# Side-chain changes in a minibinder against a Deinococcus DUF3809 protein

The target is a DUF3809 domain-containing protein from Deinococcus, or possibly one domain of it: MLIEAQQTFTLRHPGGQAAGLAFVRDAGAALAHVRFLRGLRADARGVTGELIVPVPVLGEVDLPFLSRLTVTPDGATLTPQPIGGERAWVEVAGQAQVDAAGAVTFHFHFRAHLATPQAEGWGGAAFEKMVRAAAGRTLERVAGELPAGIGAAMGRAD

The starting design is an 89-residue minibinder: QSPEEVVERFRGRRIRFRAREFLRLNQEYVRRLRERGEEEEAEEYRRENENFLREAAEAAEESPEMAREAERFLELFSELLRFLIREMQ

The predicted pose of the binder on its target:
Amino acid sequence: MLIEAQQTFTLRHPGGQAAGLAFVRDAGAALAHVRFLRGLRADARGVTGELIVPVPVLGEVDLPFLSRLTVTPDGATLTPQPIGGERAWVEVAGQAQVDAAGAVTFHFHFRAHLATPQAEGWGGAAFEKMVRAAAGRTLERVAGELPAGIGAAMGRAD
Amino acid sequence: QSPEEVVERFRGRRIRFRAREFLRLNQEYVRRLRERGEEEEAEEYRRENENFLREAAEAAEESPEMAREAERFLELFSELLRFLIREMQ
Repeated sequence: MLIEAQQTFTLRHPGGQAAGLAFVRDAGAALAHVRFLRGLRADARGVTGELIVPVPVLGEVDLPFLSRLTVTPDGATLTPQPIGGERAWVEVAGQAQVDAAGAVTFHFHFRAHLATPQAEGWGGAAFEKMVRAAAGRTLERVAGELPAGIGAAMGRAD
Repeated sequence: QSPEEVVERFRGRRIRFRAREFLRLNQEYVRRLRERGEEEEAEEYRRENENFLREAAEAAEESPEMAREAERFLELFSELLRFLIREMQ
């Protein structure tokens, strides 16, 4: 099953435009304090890790992701990459644009592919619908923590 | 057949209580969706979950094993509905 969430927000980098550009082009540093990400590994080409979604009835769902980082003239983008062999995973797409004042506008799009336990027989379709609704609301709330996590990383970037 | 009449088809006090609680929660969630102007979603939940309730009653009439399974699903769905209602607040 597929659920989605988007987050758009603006944060001011305290070091101005040059520091903001360096920050968004270092995805490991930028995402290091986002609490719902686990096992984060990053280099100049991208970032991989797990997005954690605590879904009612299902518990904590670990969603692996792999995204390639591309440098742009005014910032950076994350482009989701294929992950083979996973029953559950998430596509993490992102954009960050830095203006002359050091204001950084972020746009993130999450596309989570969940495996749900099939309830056999007559209740399966209704159960899946209810789980999708709960998972969708949870993903939206979790993604809403991005501004705080990225903002915290800005305060720690020396 | 009304969903209130379907609830009364469940034999046994425990499973009937679970069915009544599920119906109450679904009606509350439907009401909250309508208050937010989400009329199509509200009608979808009402229709599908009332159909699920009828299917649960039919399953429970088949055997004691199916009745236990139906009660378990009523509990799981009630848990999910409580979560969804909380998320709207």

The target site combines a loop bearing Trp122, a helical stretch from Gly124 to Arg141, and another loop with Pro56 and Val57. The binder covers it with its third and fourth helices. All structures and outcomes here are computed, and none has been checked by experiment.

Each variant is compared with the baseline, meaning the best design so far.

## Phenylalanine 83 to tryptophan

Binder Phe83, on helix 4, rests against target Pro56 and Ala134. Enlarging it to tryptophan is predicted to be harmful. The variant cannot be placed reliably on the target, so the reason is uncertain, but the double ring may be too bulky for this spot.

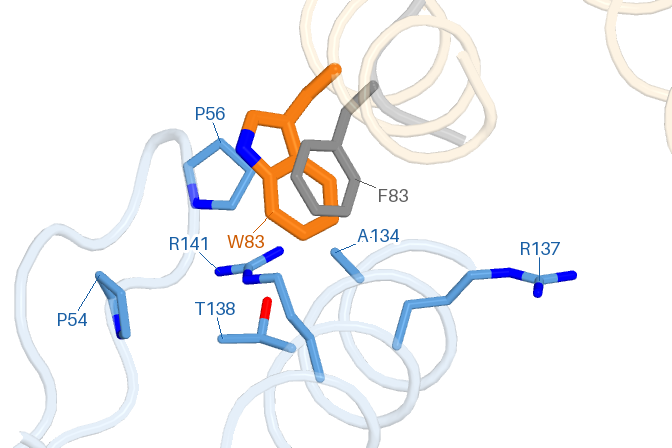
Phenylalanine 83 (gray, the old side chain) to tryptophan (orange, the new one), with target residues including Pro56 and Ala134 in blue. Dashes in these pictures mark polar contacts in a single prediction; the text counts only contacts that most of the models share.

## Glutamate 48 to phenylalanine

On helix 3, binder Glu48 lies against target Lys129. Phenylalanine here is predicted to be harmless but brings no gain, so the baseline stands. The ring reaches target Ala126 and Met130 as well as Lys129, which shows that touching more residues need not improve a design.

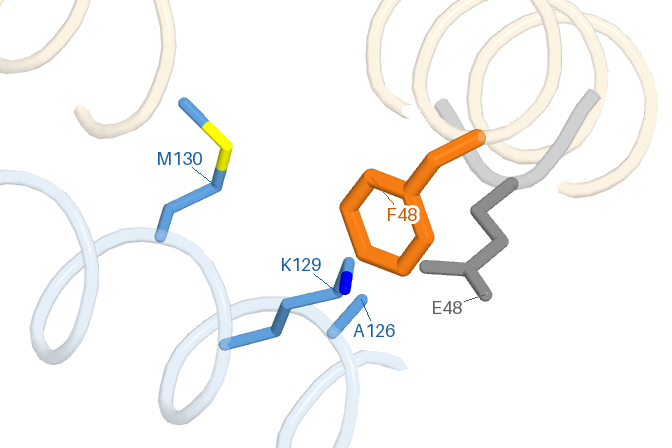
Glutamate 48 to phenylalanine, beside target Ala126, Lys129 and Met130.

## Leucine 80 to glutamate

Binder Leu80, on helix 4, sits among target Val57, Phe127, Met130 and Val131. The change to glutamate is predicted to be severely damaging. No dependable arrangement of the complex emerges, probably because a carboxylate in this hydrophobic patch must shed water without gaining a polar partner.

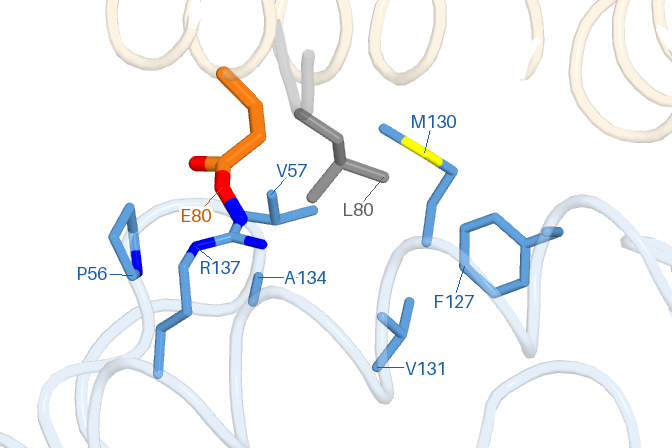
Leucine 80 to glutamate, among target Val57, Phe127, Met130 and Val131.

## Phenylalanine 83 to methionine

Methionine offers a flexible chain in place of the binder ring that meets target Pro56 and Ala134. This is predicted to be harmful, and the binder's placement becomes uncertain. A flexible chain may be a poor substitute for a flat, rigid surface.

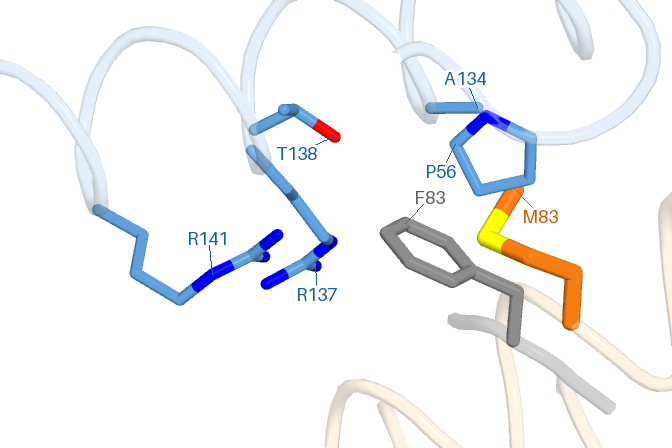
Phenylalanine 83 to methionine, near target Pro56, Ala134 and Thr138.

## Phenylalanine 83 to leucine

Leucine puts a shorter, branched side chain at the same binder position, facing target Pro56 and Ala134. The variant is predicted to be damaging and yields no trustworthy contacts. With larger and smaller replacements both faring worse, the site seems to favor phenylalanine's shape over hydrophobicity alone.

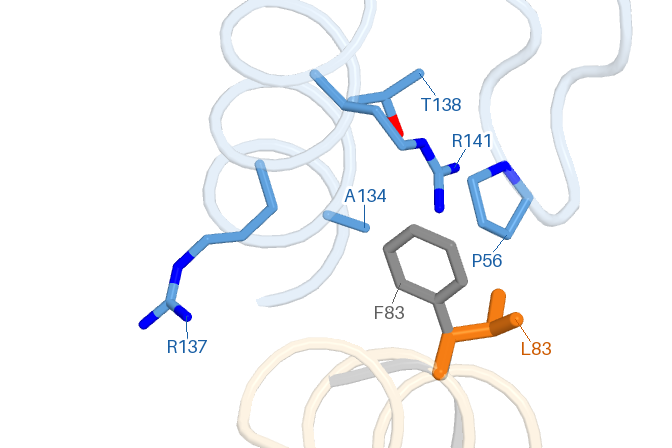
Phenylalanine 83 to leucine, overlaid on the baseline's pose, with target Pro56 and Ala134.

## Alanine 56 to methionine

Binder Ala56, on helix 3, is one of several residues around target Trp122. Lengthening it to methionine is predicted to be harmful. The modelled complex is too uncertain to interpret, though a long side chain could take up room that the tryptophan needs.

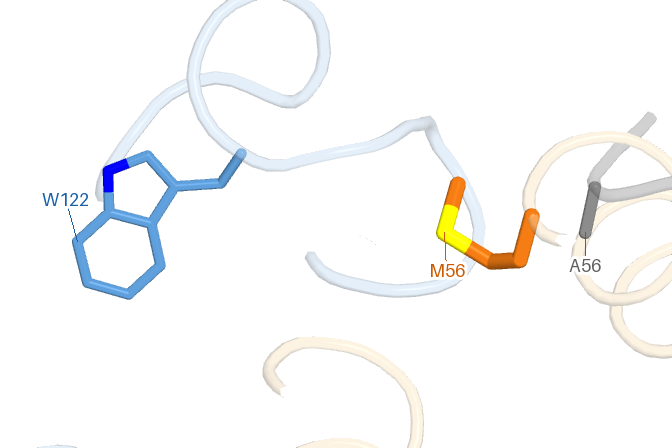
Alanine 56 to methionine, next to target Trp122.

## Glutamate 79 to arginine

This change reverses the charge of binder Glu79, which leans on target Val57 from helix 4. It is predicted to be tolerated, without benefit, and is not kept. The arginine only grazes the valine, suggesting that this contact matters little.

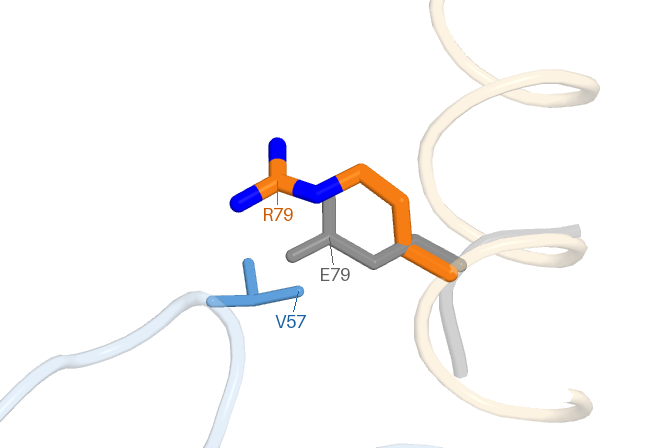
Glutamate 79 to arginine, next to target Val57.

## Phenylalanine 73 to arginine

Binder Phe73, on helix 4, makes a nonpolar contact with target Trp122. Arginine in its place is predicted to be highly advantageous, and this variant becomes the baseline.

Arg73 still lies against the tryptophan and adds hydrogen bonds to the backbone of target Glu120 and Trp122. Elsewhere, binder Glu55 gains a hydrogen bond to the backbone of target Gly123, and binder Arg36 is no longer close to the like-charged target Arg137. Arginine probably suits this loop because its long stem can pack while its tip donates hydrogen bonds to exposed carbonyls.

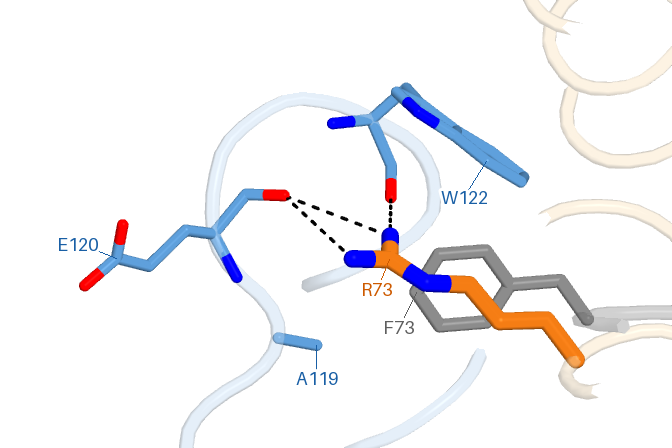
Phenylalanine 73 to arginine, with target Ala119, Glu120 and Trp122.

## Alanine 56 to valine

With Arg73 in place, valine adds two methyl groups where binder Ala56 touches target Trp122. The change is predicted to be damaging. Valine keeps that contact, so the contacts offer no explanation, although crowding or valine's lower preference for helices could be responsible.

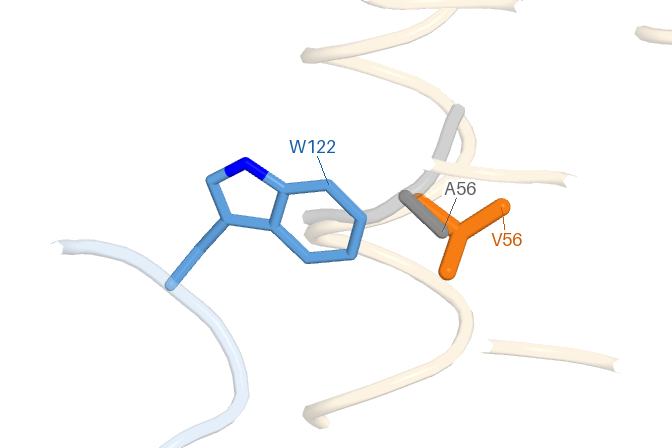
Alanine 56 to valine, beside target Trp122.

## Alanine 56 to methionine, alongside Arg73

Methionine again replaces the binder alanine next to target Trp122, now in the Arg73 baseline. It is predicted to be harmful here too. Met56 finds no lasting contact with the target, and binder Phe52, Glu55 and Ala70 all lose their packing against the tryptophan. Extra bulk at this position appears to disturb the whole pocket.

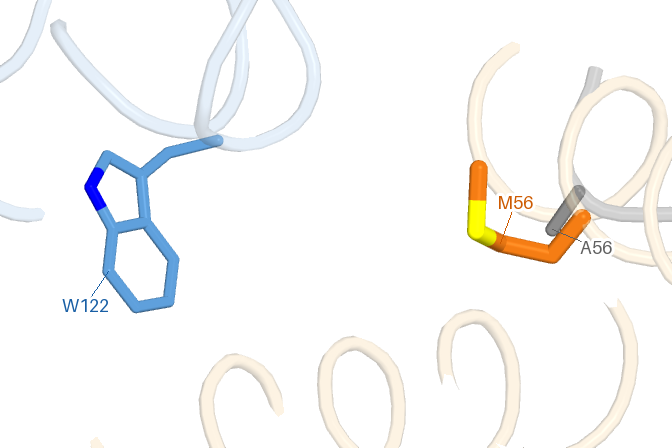
Alanine 56 to methionine, with target Trp122.

## Phenylalanine 77 to tyrosine

In the baseline, binder Phe77 on helix 4 contacts target Ala126, Phe127 and Met130. Adding a hydroxyl to make tyrosine is predicted to be helpful, and the change is carried forward. Tyr77 packs against target Gly123, Phe127 and Met130 and forms a hydrogen bond with the Gly123 backbone. The gain likely comes from anchoring the loop while preserving most of the ring's packing.

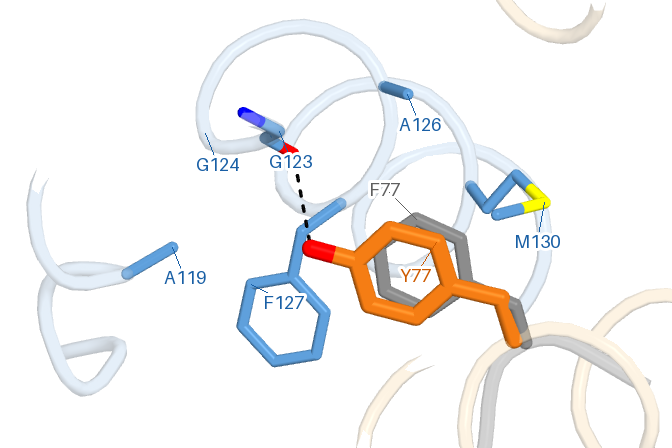
Phenylalanine 77 to tyrosine, with target Gly123, Ala126, Phe127 and Met130.

## Tyrosine 45 to leucine

Binder Tyr45, on helix 3, now rests on target Lys129. Swapping it for leucine is predicted to be neutral, so tyrosine stays. Leucine makes the same contact, which suggests that the aromatic ring is dispensable here.

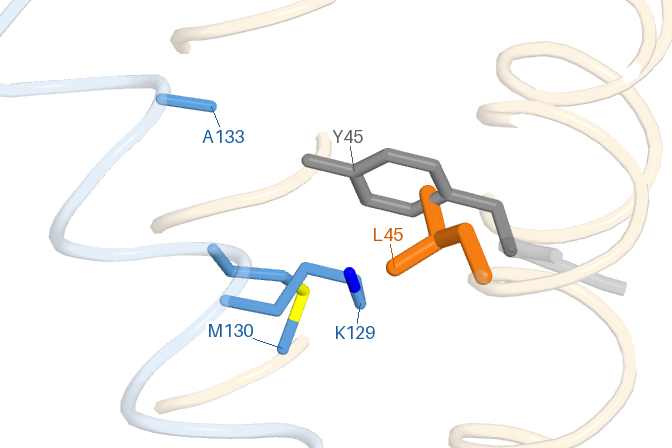
Tyrosine 45 to leucine, near target Lys129, Met130 and Ala133.

## Glutamate 48 to leucine

Leucine removes the charge from binder position 48, where glutamate lies along target Lys129. This is predicted to be advantageous, and Leu48 joins Arg73 and Tyr77 in the baseline.

The leucine covers target Ala125, Ala126 and Lys129. That lysine also gains a salt bridge with binder Glu41 and packing from binder Glu44. A compact nonpolar side chain may fit the two alanines better than phenylalanine does, but the ring was tried on an earlier baseline, so the comparison is indirect.

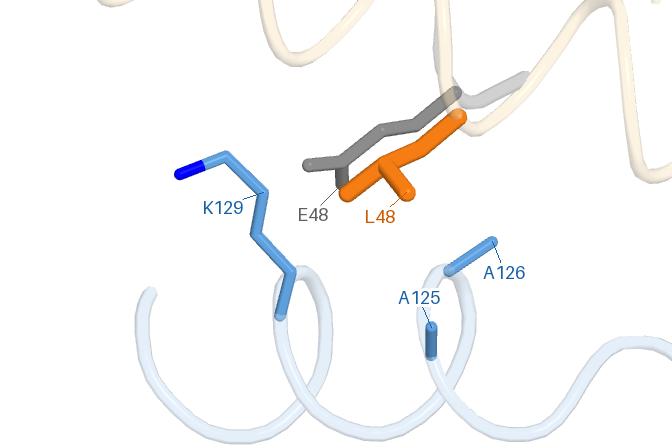
Glutamate 48 to leucine, with target Ala125, Ala126 and Lys129.

## Glutamate 55 to serine

From helix 3, binder Glu55 touches target Trp122 and hydrogen-bonds to the Gly123 backbone. Shortening it to serine is predicted to be harmless, and the baseline is unchanged. Serine keeps the tryptophan contact without the hydrogen bond, so that bond may contribute little.

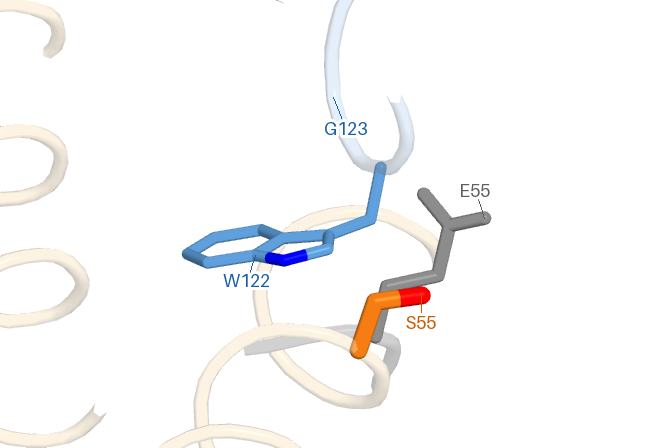
Glutamate 55 to serine, beside target Trp122 and Gly123.

## Asparagine 49 to isoleucine

Binder Asn49 is a polar residue on helix 3 that sits against target Met130. Making it a nonpolar isoleucine is predicted to be very harmful. Ile49 still meets the methionine, but binder Tyr45 and Leu84 lose contact with it, and binder Tyr77 no longer packs against target Gly123. The branched side chain may shift its neighbors out of position.

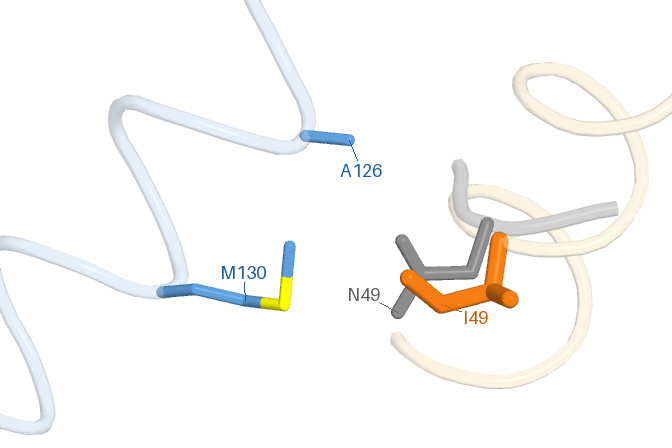
Asparagine 49 to isoleucine, near target Ala126 and Met130.

## Glutamate 55 to lysine

Lysine reverses the charge where binder Glu55 meets target Trp122 and Gly123. The change is predicted to be tolerated, with no advantage, and glutamate remains. Like serine, lysine retains the tryptophan contact and gives up the hydrogen bond, implying that charge matters little here.

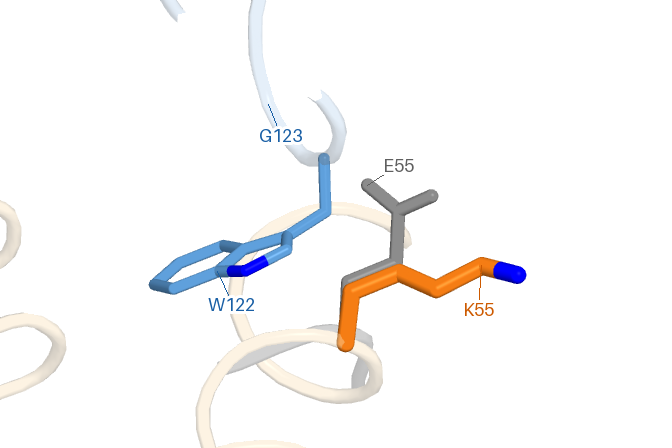
Glutamate 55 to lysine, beside target Trp122 and Gly123.

## Phenylalanine 52 to tryptophan

Binder Phe52, on helix 3, flanks target Trp122. A tryptophan here is predicted to make little difference and is not adopted. The larger ring also reaches target Gly123, but binder Glu55 loses its hydrogen bond there, and binder Leu48 parts from target Ala125 and Lys129. The gains and losses plausibly cancel.

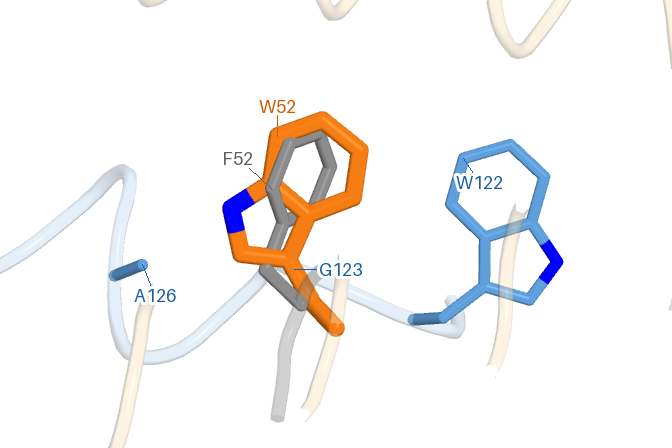
Phenylalanine 52 to tryptophan, with target Trp122, Gly123 and Ala126.

## The final design

The best design carries three changes: phenylalanine 73 to arginine, phenylalanine 77 to tyrosine and glutamate 48 to leucine. It is predicted to be far better than the start, and its interface is modelled with confidence.

Its sequence is: QSPEEVVERFRGRRIRFRAREFLRLNQEYVRRLRERGEEEEAEEYRRLNENFLREAAEAAEESPEMAREAERRLELYSELLRFLIREMQ

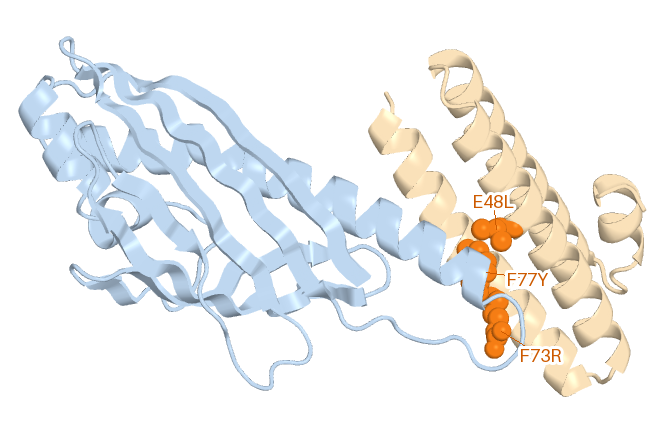
The final complex, with the target in pale blue, the binder in pale orange and the changed side chains as orange spheres.

## What this target wants from a binder

At the target's Trp122 loop, the predictions favor side chains that both pack and hydrogen-bond to the backbone: arginine at binder position 73 above all, and tyrosine at 77. Binder position 56 is best left as alanine, probably to leave room for the tryptophan.

Along the target helix and the Pro56 loop, they favor nonpolar side chains of suitable shape. Binder Leu80 fills the patch around target Phe127 and Met130, binder Phe83 spans target Pro56 and Ala134, and binder Leu48 covers target Ala125 and Ala126. Binder Glu41 and Glu44 pair with target Lys129, and binder Glu87 with target Arg141, though no variant tests these salt bridges directly.

Binder positions 45, 52, 55 and 79 accept the substitutions tried without improving. The predictions argue against a negative charge at 80, added bulk at 56, replacing phenylalanine at 83, and trading asparagine for isoleucine at 49, even though that position faces a hydrophobic target residue.